# Side-chain replacements in a nanobody designed against a bacterial DUF4160 protein

An exposed β-strand offers backbone hydrogen bonds, but a binder can use them only if its side chains also fit the surrounding surface. On the target, a bacterial DUF4160 domain-containing protein, the site combined such a strand with helical leucines, a loop methionine and scattered charges. A binder therefore had to cover nonpolar surface without leaving polar groups buried and unpaired.

Target sequence: MPKISEFFGIRIFMYWNDHNPPHFHAEYNDLKALISIQDGVVIEGMLPNRQLKLVLAWCEIHKSELMENWLIAEQHGEIHKIKPLQ

Starting nanobody (VHH) sequence: QVQLVESGGGMVQPGGSLRLSCAASGFDLKLYVMSWVRRAPGKGPEWVSTIRGPRATTSYADSVKGRFTISRDNAKNTLYLQMNSLKPEDTALYYCATGPGYDYSRLQHWGQGTQVTVSS

Predicted starting complex, target first:
Amino acid sequence: MPKISEFFGIRIFMYWNDHNPPHFHAEYNDLKALISIQDGVVIEGMLPNRQLKLVLAWCEIHKSELMENWLIAEQHGEIHKIKPLQ
Amino acid sequence: QVQLVESGGGMVQPGGSLRLSCAASGFDLKLYVMSWVRRAPGKGPEWVSTIRGPRATTSYADSVKGRFTISRDNAKNTLYLQMNSLKPEDTALYYCATGPGYDYSRLQHWGQGTQVTVSS
Repeated sequence: MPKISEFFGIRIFMYWNDHNPPHFHAEYNDLKALISIQDGVVIEGMLPNRQLKLVLAWCEIHKSELMENWLIAEQHGEIHKIKPLQ
Repeated sequence: QVQLVESGGGMVQPGGSLRLSCAASGFDLKLYVMSWVRRAPGKGPEWVSTIRGPRATTSYADSVKGRFTISRDNAKNTLYLQMNSLKPEDTALYYCATGPGYDYSRLQHWGQGTQVTVSS
């Protein structure tokens, strides 16, 4: 499971051969959420409100890179790391 | 603490209407996919409707299209289900939940449910 970014205790992952819609996984402590890249909404799981707002801001900043990684992952290619939220 | 509380159920005659509410606390429901799911006596859970995203995109099970309307009030952090033209087959315990309703294994948080009974 490739980690593609990490910031403020939040770890971001993207899986190969995952289901639609395009999404990434965010983890904070023992909480996990799937975030829709294009919609900017939690589709499964939950994060604390503060961490979720940081994830959604990061998602908006890097939406193009996240979509590129999704397309690479569908073909089992090498997913790229993305700059952390600073 | 995350909590979902359904209300607005009751007994109604066929053809009647009810409006269900789901008050959410501990999270901002507009940032989540939210669903209504129902469980009729002796049956498994059935997805009813989903609302998602900032644009409030909605979807409905075929059995309720044209009769039920999902909506939300973000200021009150509350989800609604307007049910019109009710039929006896709509009798069920109605739950609101976070997550997409088409995959029940992915629904994360459920309320206690509110009973809807449609009978003469």

All structures and effects were computed rather than measured, each effect coming from a comparison of predicted interfaces. Residues were numbered sequentially along each chain, not by an antibody scheme.

In the starting model, L31 and V33 of the binder's CDR1 formed backbone-to-backbone hydrogen bonds with target V42. The binder's L31 side chain lay against target L52 and L56, and its V33 against target I43. Binder Y32 contacted target V42, M46 and L52 and hydrogen-bonded to the backbone of target L47. Binder V2, F27 and H109 gathered around target M46, while binder R52 and R106 formed salt bridges with target D39 and E44, respectively.

Each trial made replacements in the best nanobody so far, called the parent, and was judged against it.

## CDR1 along the target strand

Trial 1 combined L31->G in CDR1 with G53->S in CDR2 and gave a predicted loss. In the parent, binder L31 had linked the target's strand and helix, while binder G53 only grazed target V41. The variant could not be placed reliably on the target. Removing the leucine's nonpolar surface was a plausible cause, but the two effects were not separated.

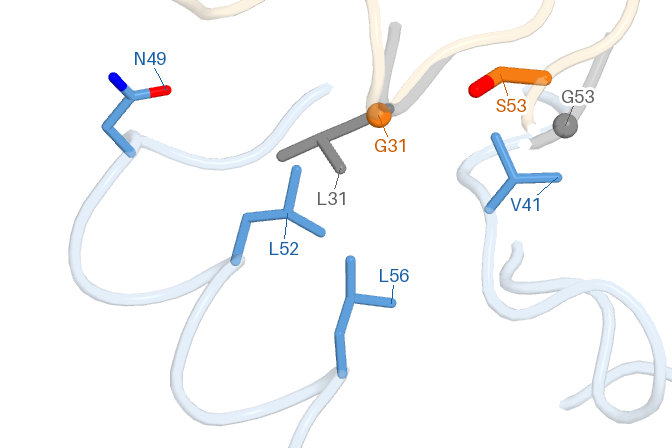
Replacements L31->G and G53->S, with old side chains in gray, new ones in orange, and target V41, N49, L52 and L56 in blue. The close-ups each come from a single predicted structure, whose polar contacts are dashed; the description keeps to bonds found in a majority of the models.

In trial 2, Y32->R was predicted to be strongly deleterious. The tyrosine ring had rested among target V42, M46 and L52, and with arginine no dependable binding geometry emerged. A flexible, charged side chain was probably a poor match for this hydrophobic patch.

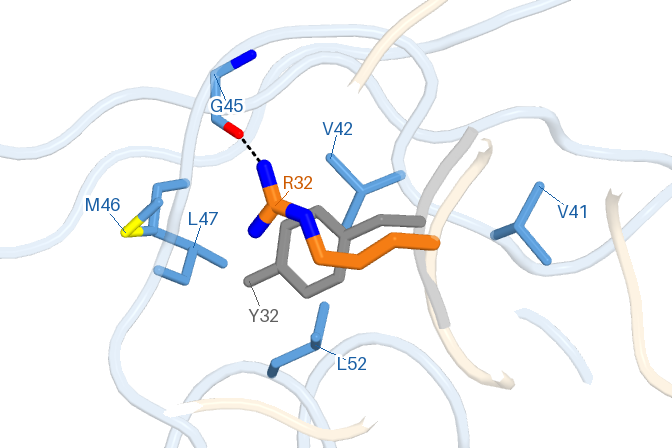
Y32->R near target V42, M46, L47 and L52.

V33->M, in trial 3, was predicted to be neutral and was not retained. Methionine kept the backbone bond to target V42 but lacked valine's contact with target I43. Elsewhere, binder R52 settled against target D39, and binder R106 and Q108 gained hydrogen bonds to target N20 and the target G45 backbone, respectively. These additions brought no net advantage.

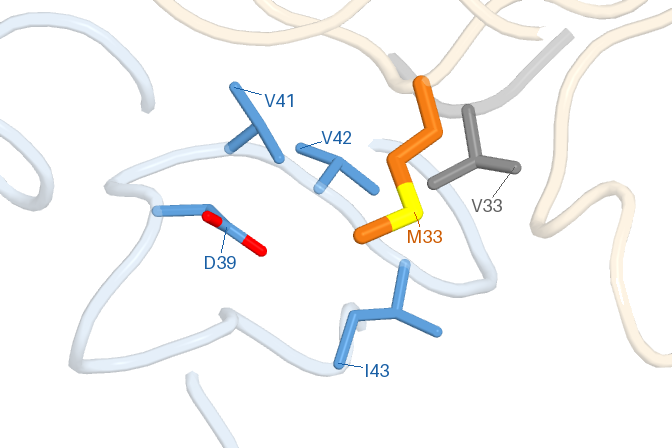
V33->M beside target D39, V41, V42 and I43.

Trial 4 paired Y32->N with V33->I and produced a much poorer predicted binder. Its position on the target was too uncertain for contacts to be read. Asparagine, being short and polar, seemed unlikely to cover the surface that tyrosine had occupied, although the larger isoleucine may also have contributed.

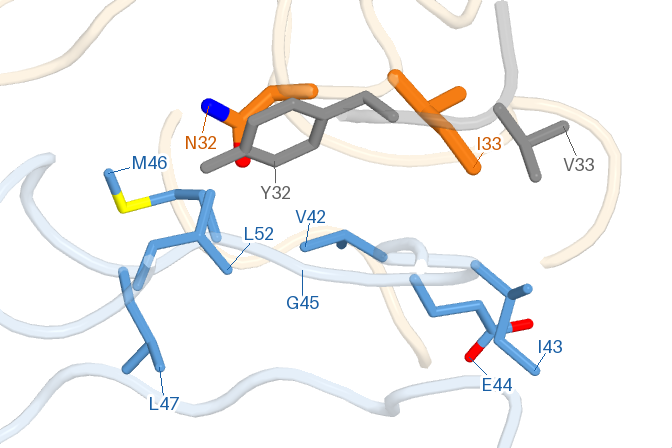
Y32->N and V33->I with target V42, I43, M46, L47 and L52.

## Polar contacts from CDR2 and CDR3

The replacement in trial 5, Q108->T, left predicted binding essentially unchanged. The glutamine had made no consistent contact, whereas threonine touched target G45 and hydrogen-bonded to its backbone. A salt bridge also appeared between binder D28 and target K53. Polar contacts compete with water, which may explain the lack of benefit. The starting design remained the parent.

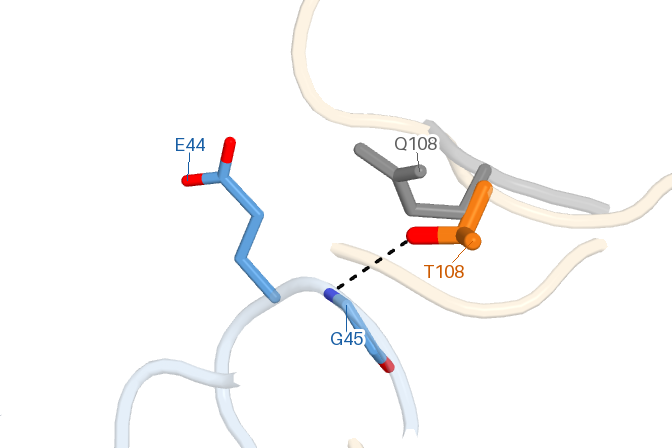
Q108->T next to target E44 and G45.

Trial 6 combined R52->K with Y102->P and gave a predicted gain. Lysine preserved the salt bridge to target D39 and also packed against that residue, while binder Q108 acquired a hydrogen bond to the target G45 backbone. Neither tyrosine nor proline at binder position 102 engaged the target consistently. Lysine may have fitted the aspartate better, or proline may have restrained CDR3 in a useful shape, but neither was tested alone. Both were carried forward.

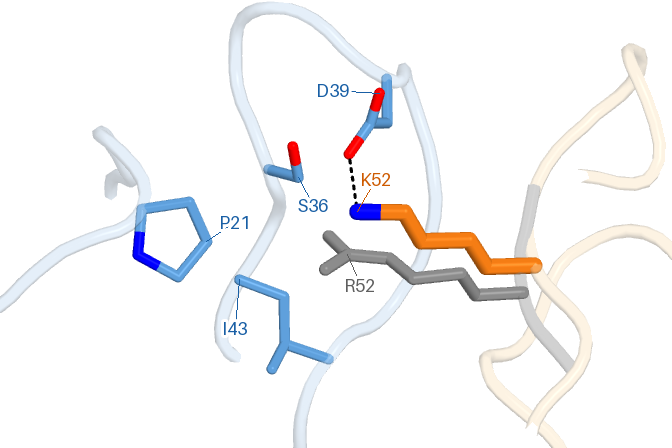
R52->K with target P21, S36, D39 and I43.

## The strand and the methionine loop

In trial 7, V33->A yielded a better predicted binder, which became the parent. Valine's only steady contact at this stage was the backbone bond to target V42, and alanine kept it. Binder L31 additionally reached target K53. Since a backbone bond needs no large side chain, the smaller residue may have let CDR1 sit more comfortably against the strand and helix.

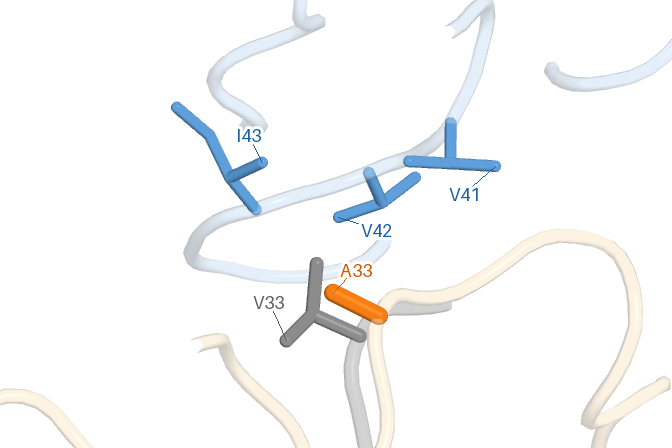
V33->A opposite target V41, V42 and I43.

K30->R and Y32->F, made together in trial 8, caused a large predicted loss. Arginine, like lysine, only brushed target V41. Phenylalanine preserved the ring contacts with target V42, M46 and L52 but, lacking a hydroxyl, lost the hydrogen bond to the target L47 backbone. A new contact between binder R106 and target H19 did not compensate. The missing hydroxyl was the most visible explanation, though an effect of the arginine could not be excluded.

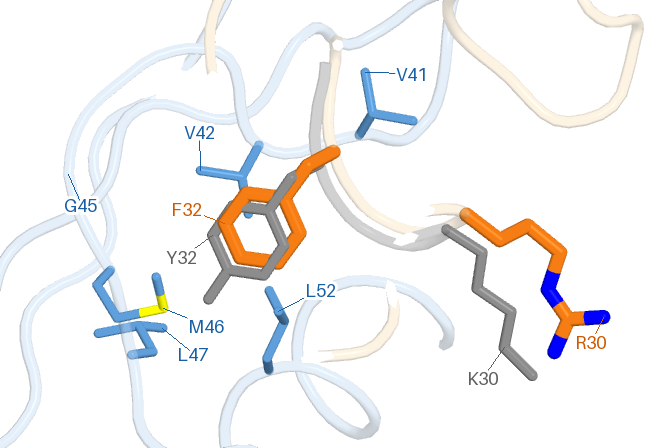
K30->R and Y32->F with target V41, V42, M46, L47 and L52.

Trial 9 introduced H109->Y, which was predicted to be deleterious. Both rings lay against target M46, so the contacts did not explain the difference.

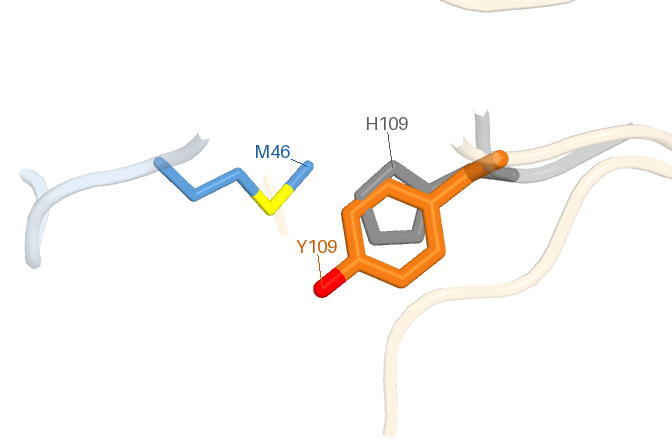
H109->Y beside target M46.

With P100->Y, trial 10 gave a much poorer predicted binder. Proline had nestled against target I43, whereas tyrosine scarcely met it despite being larger. Proline's compact ring and restricted backbone may both have helped CDR3 fit over this side chain.

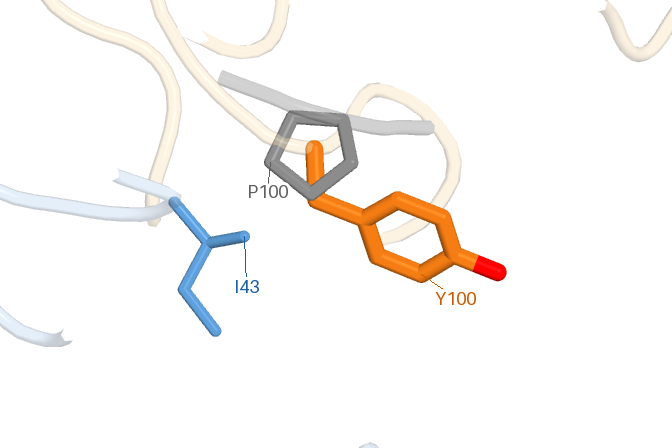
P100->Y near target I43.

## CDR1 between helix and strand

In trial 11, L31->A resulted in a predicted loss. Alanine retained the backbone bond to target V42 and the contact with target L52, but no longer reached target K53 or L56. This single replacement suggested that leucine's reach along the helix mattered in addition to its backbone pairing.

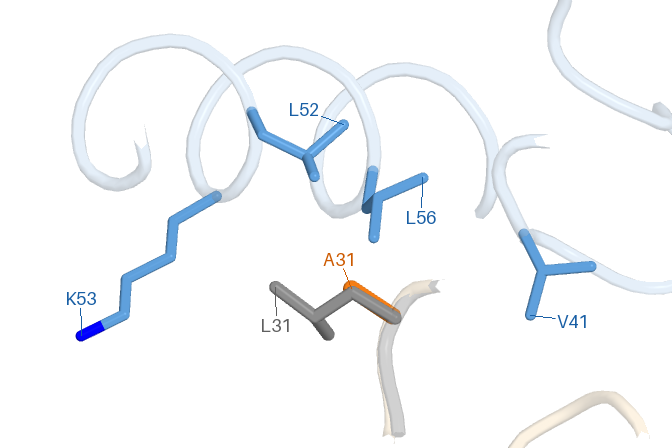
L31->A facing target V41, L52, K53 and L56.

D28->G, in trial 12, was predicted to be strongly deleterious. The aspartate had only skimmed target N49 and K53, and glycine made no lasting contact. The effects extended along the loop, however: binder L31 lost its contact with target K53, and binder Y32 its hydrogen bond to target L47. The aspartate may thus have supported a CDR1 conformation that flexible glycine could not maintain.

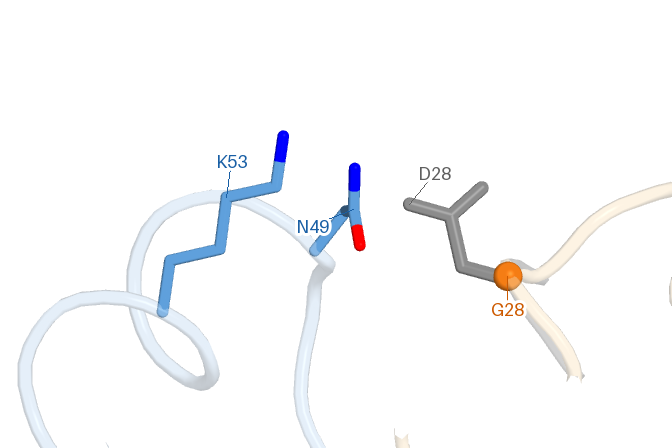
D28->G near target N49 and K53.

Trial 13 tested A33->M and produced a poorer predicted binder. Methionine kept the backbone bond and added contacts with target V41 and I43, but binder L31 no longer met target K53. The result agreed with trials 3 and 7, in which methionine had matched valine and alanine had surpassed it. Extra bulk here apparently came at the expense of fit elsewhere in the loop.

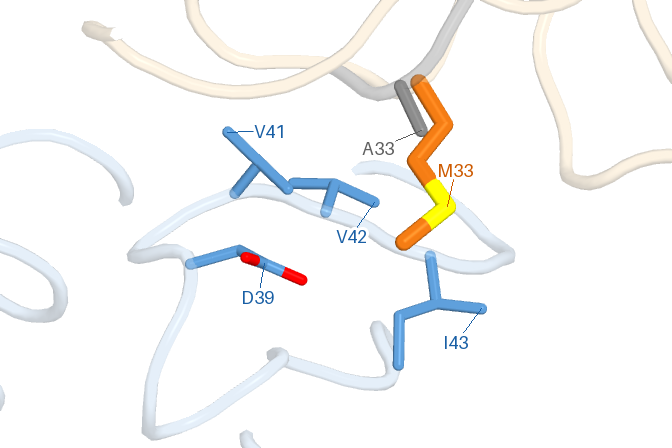
A33->M alongside target D39, V41, V42 and I43.

In trial 14, K30->G was predicted to be beneficial and was carried forward. The lysine had made only glancing contact with target V41, and glycine had no steady partner. Nearby, binder D28 now lay against target N49 and hydrogen-bonded to it. Removing the side chain, or allowing a wider range of backbone angles, may have let the loop present this aspartate to the helix.

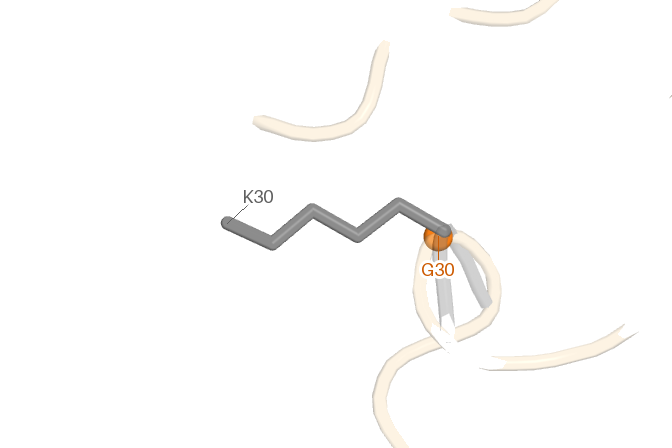
K30->G, with no target residue close enough to be drawn.

## The hydrophobic center and its flanks

Trial 15 joined Y32->Q to P54->H, and a large predicted loss followed. In this parent, binder Y32 contacted target V42, M46 and L52, although its bond to target L47 was no longer a steady feature. Binder P54 lay at the fringe of target D39. No trustworthy placement was obtained for the variant. As with arginine and asparagine, loss of the aromatic ring was a likely factor, but the histidine's share was unknown.

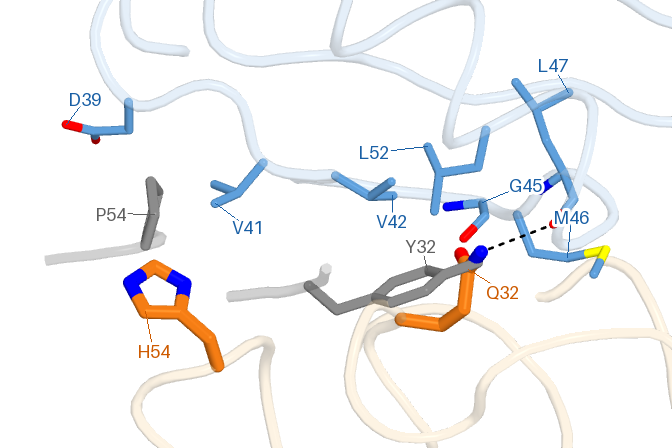
Y32->Q and P54->H with target D39, V42, M46, L47 and L52.

F27->V and A33->I made the variant of trial 16 a much poorer predicted binder. Phenylalanine had rested on target M46, whereas valine only grazed target M46 and N49. Isoleucine kept the backbone bond and added contacts with target V41 and I43, but packing was lost between binder D28 and target N49 and between binder L31 and target K53. Reduced cover of the methionine, crowding at the strand, or both could have been responsible.

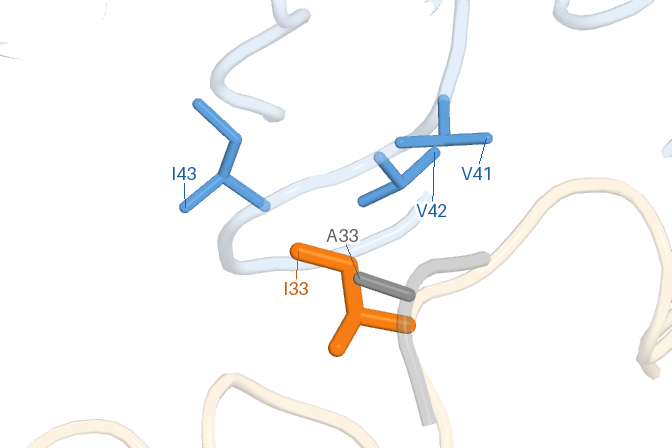
A33->I opposite target V41, V42 and I43.

In trial 17, L31->Y together with Q108->R was predicted to be strongly deleterious. Tyrosine reproduced leucine's backbone bond and its contacts with target L52, K53 and L56. Arginine lost the hydrogen bond to target G45 and hardly engaged target E44. That bond had appeared in neutral variants too, so its loss might not have been the whole explanation, and the bulkier ring may have fitted the helix less well.

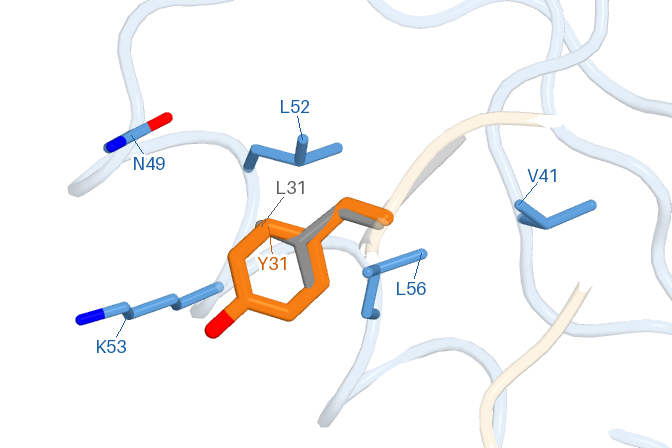
L31->Y with target V41, N49, L52, K53 and L56.

Trial 18, P100->K, gave a large predicted loss. Lysine maintained contact with target I43 and also reached target P21, so the contacts alone did not account for the outcome. The similar result with tyrosine suggested that proline's shape or backbone constraint was what counted.

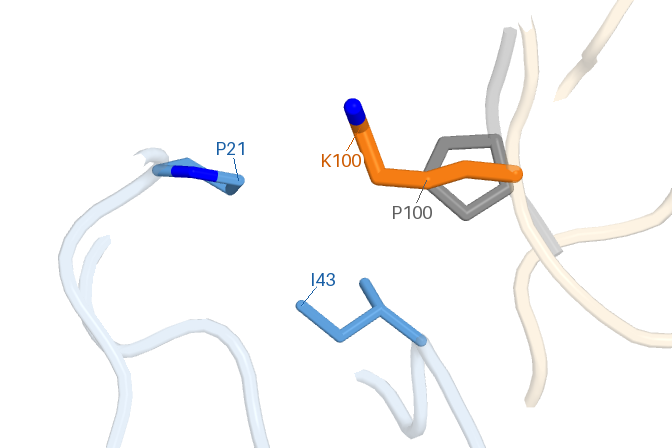
P100->K near target P21 and I43.

## The interface as a whole

The highest-ranked design was the variant from trial 14, which carried K30->G, V33->A, R52->K and Y102->P. It was a far better predicted binder than the starting nanobody, and its interface was modelled with confidence.

Final nanobody sequence: QVQLVESGGGMVQPGGSLRLSCAASGFDLGLYAMSWVRRAPGKGPEWVSTIKGPRATTSYADSVKGRFTISRDNAKNTLYLQMNSLKPEDTALYYCATGPGPDYSRLQHWGQGTQVTVSS

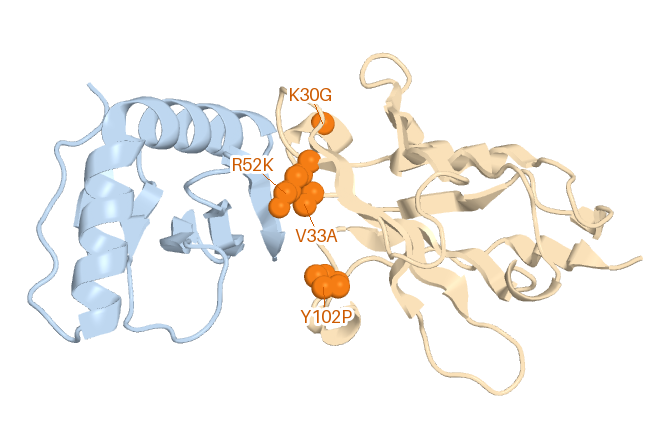
The final complex, with the target in pale blue, the binder in pale orange, and side chains that differ from the start as orange spheres.

The predictions favored a binder whose CDR1 paired with target V42 through the backbone of positions 31 and 33. Binder position 31 was best served by leucine, which reached along the target helix, and position 33 by the small side chain of alanine. Between them, tyrosine at position 32 covered target V42, M46 and L52, and every variant lacking it showed a large predicted loss. Aspartate at binder position 28, facing target N49, and glycine at position 30 appeared to support this arrangement.

Around that center, the favored binder surrounded target M46 with V2, F27 and H109 and set P100 against target I43. Its K52, introduced together with P102, paired with target D39, its R106 with target E44, and its Q108 with the target G45 backbone. The predictions argued against a charged or nonaromatic residue at binder position 32, a shortened side chain at 31, bulk at 33, glycine at 28, tyrosine at 109, and tyrosine or lysine in place of P100. Overall, they favored side chains that seemed to preserve the fit of the loops over those that merely added contacts.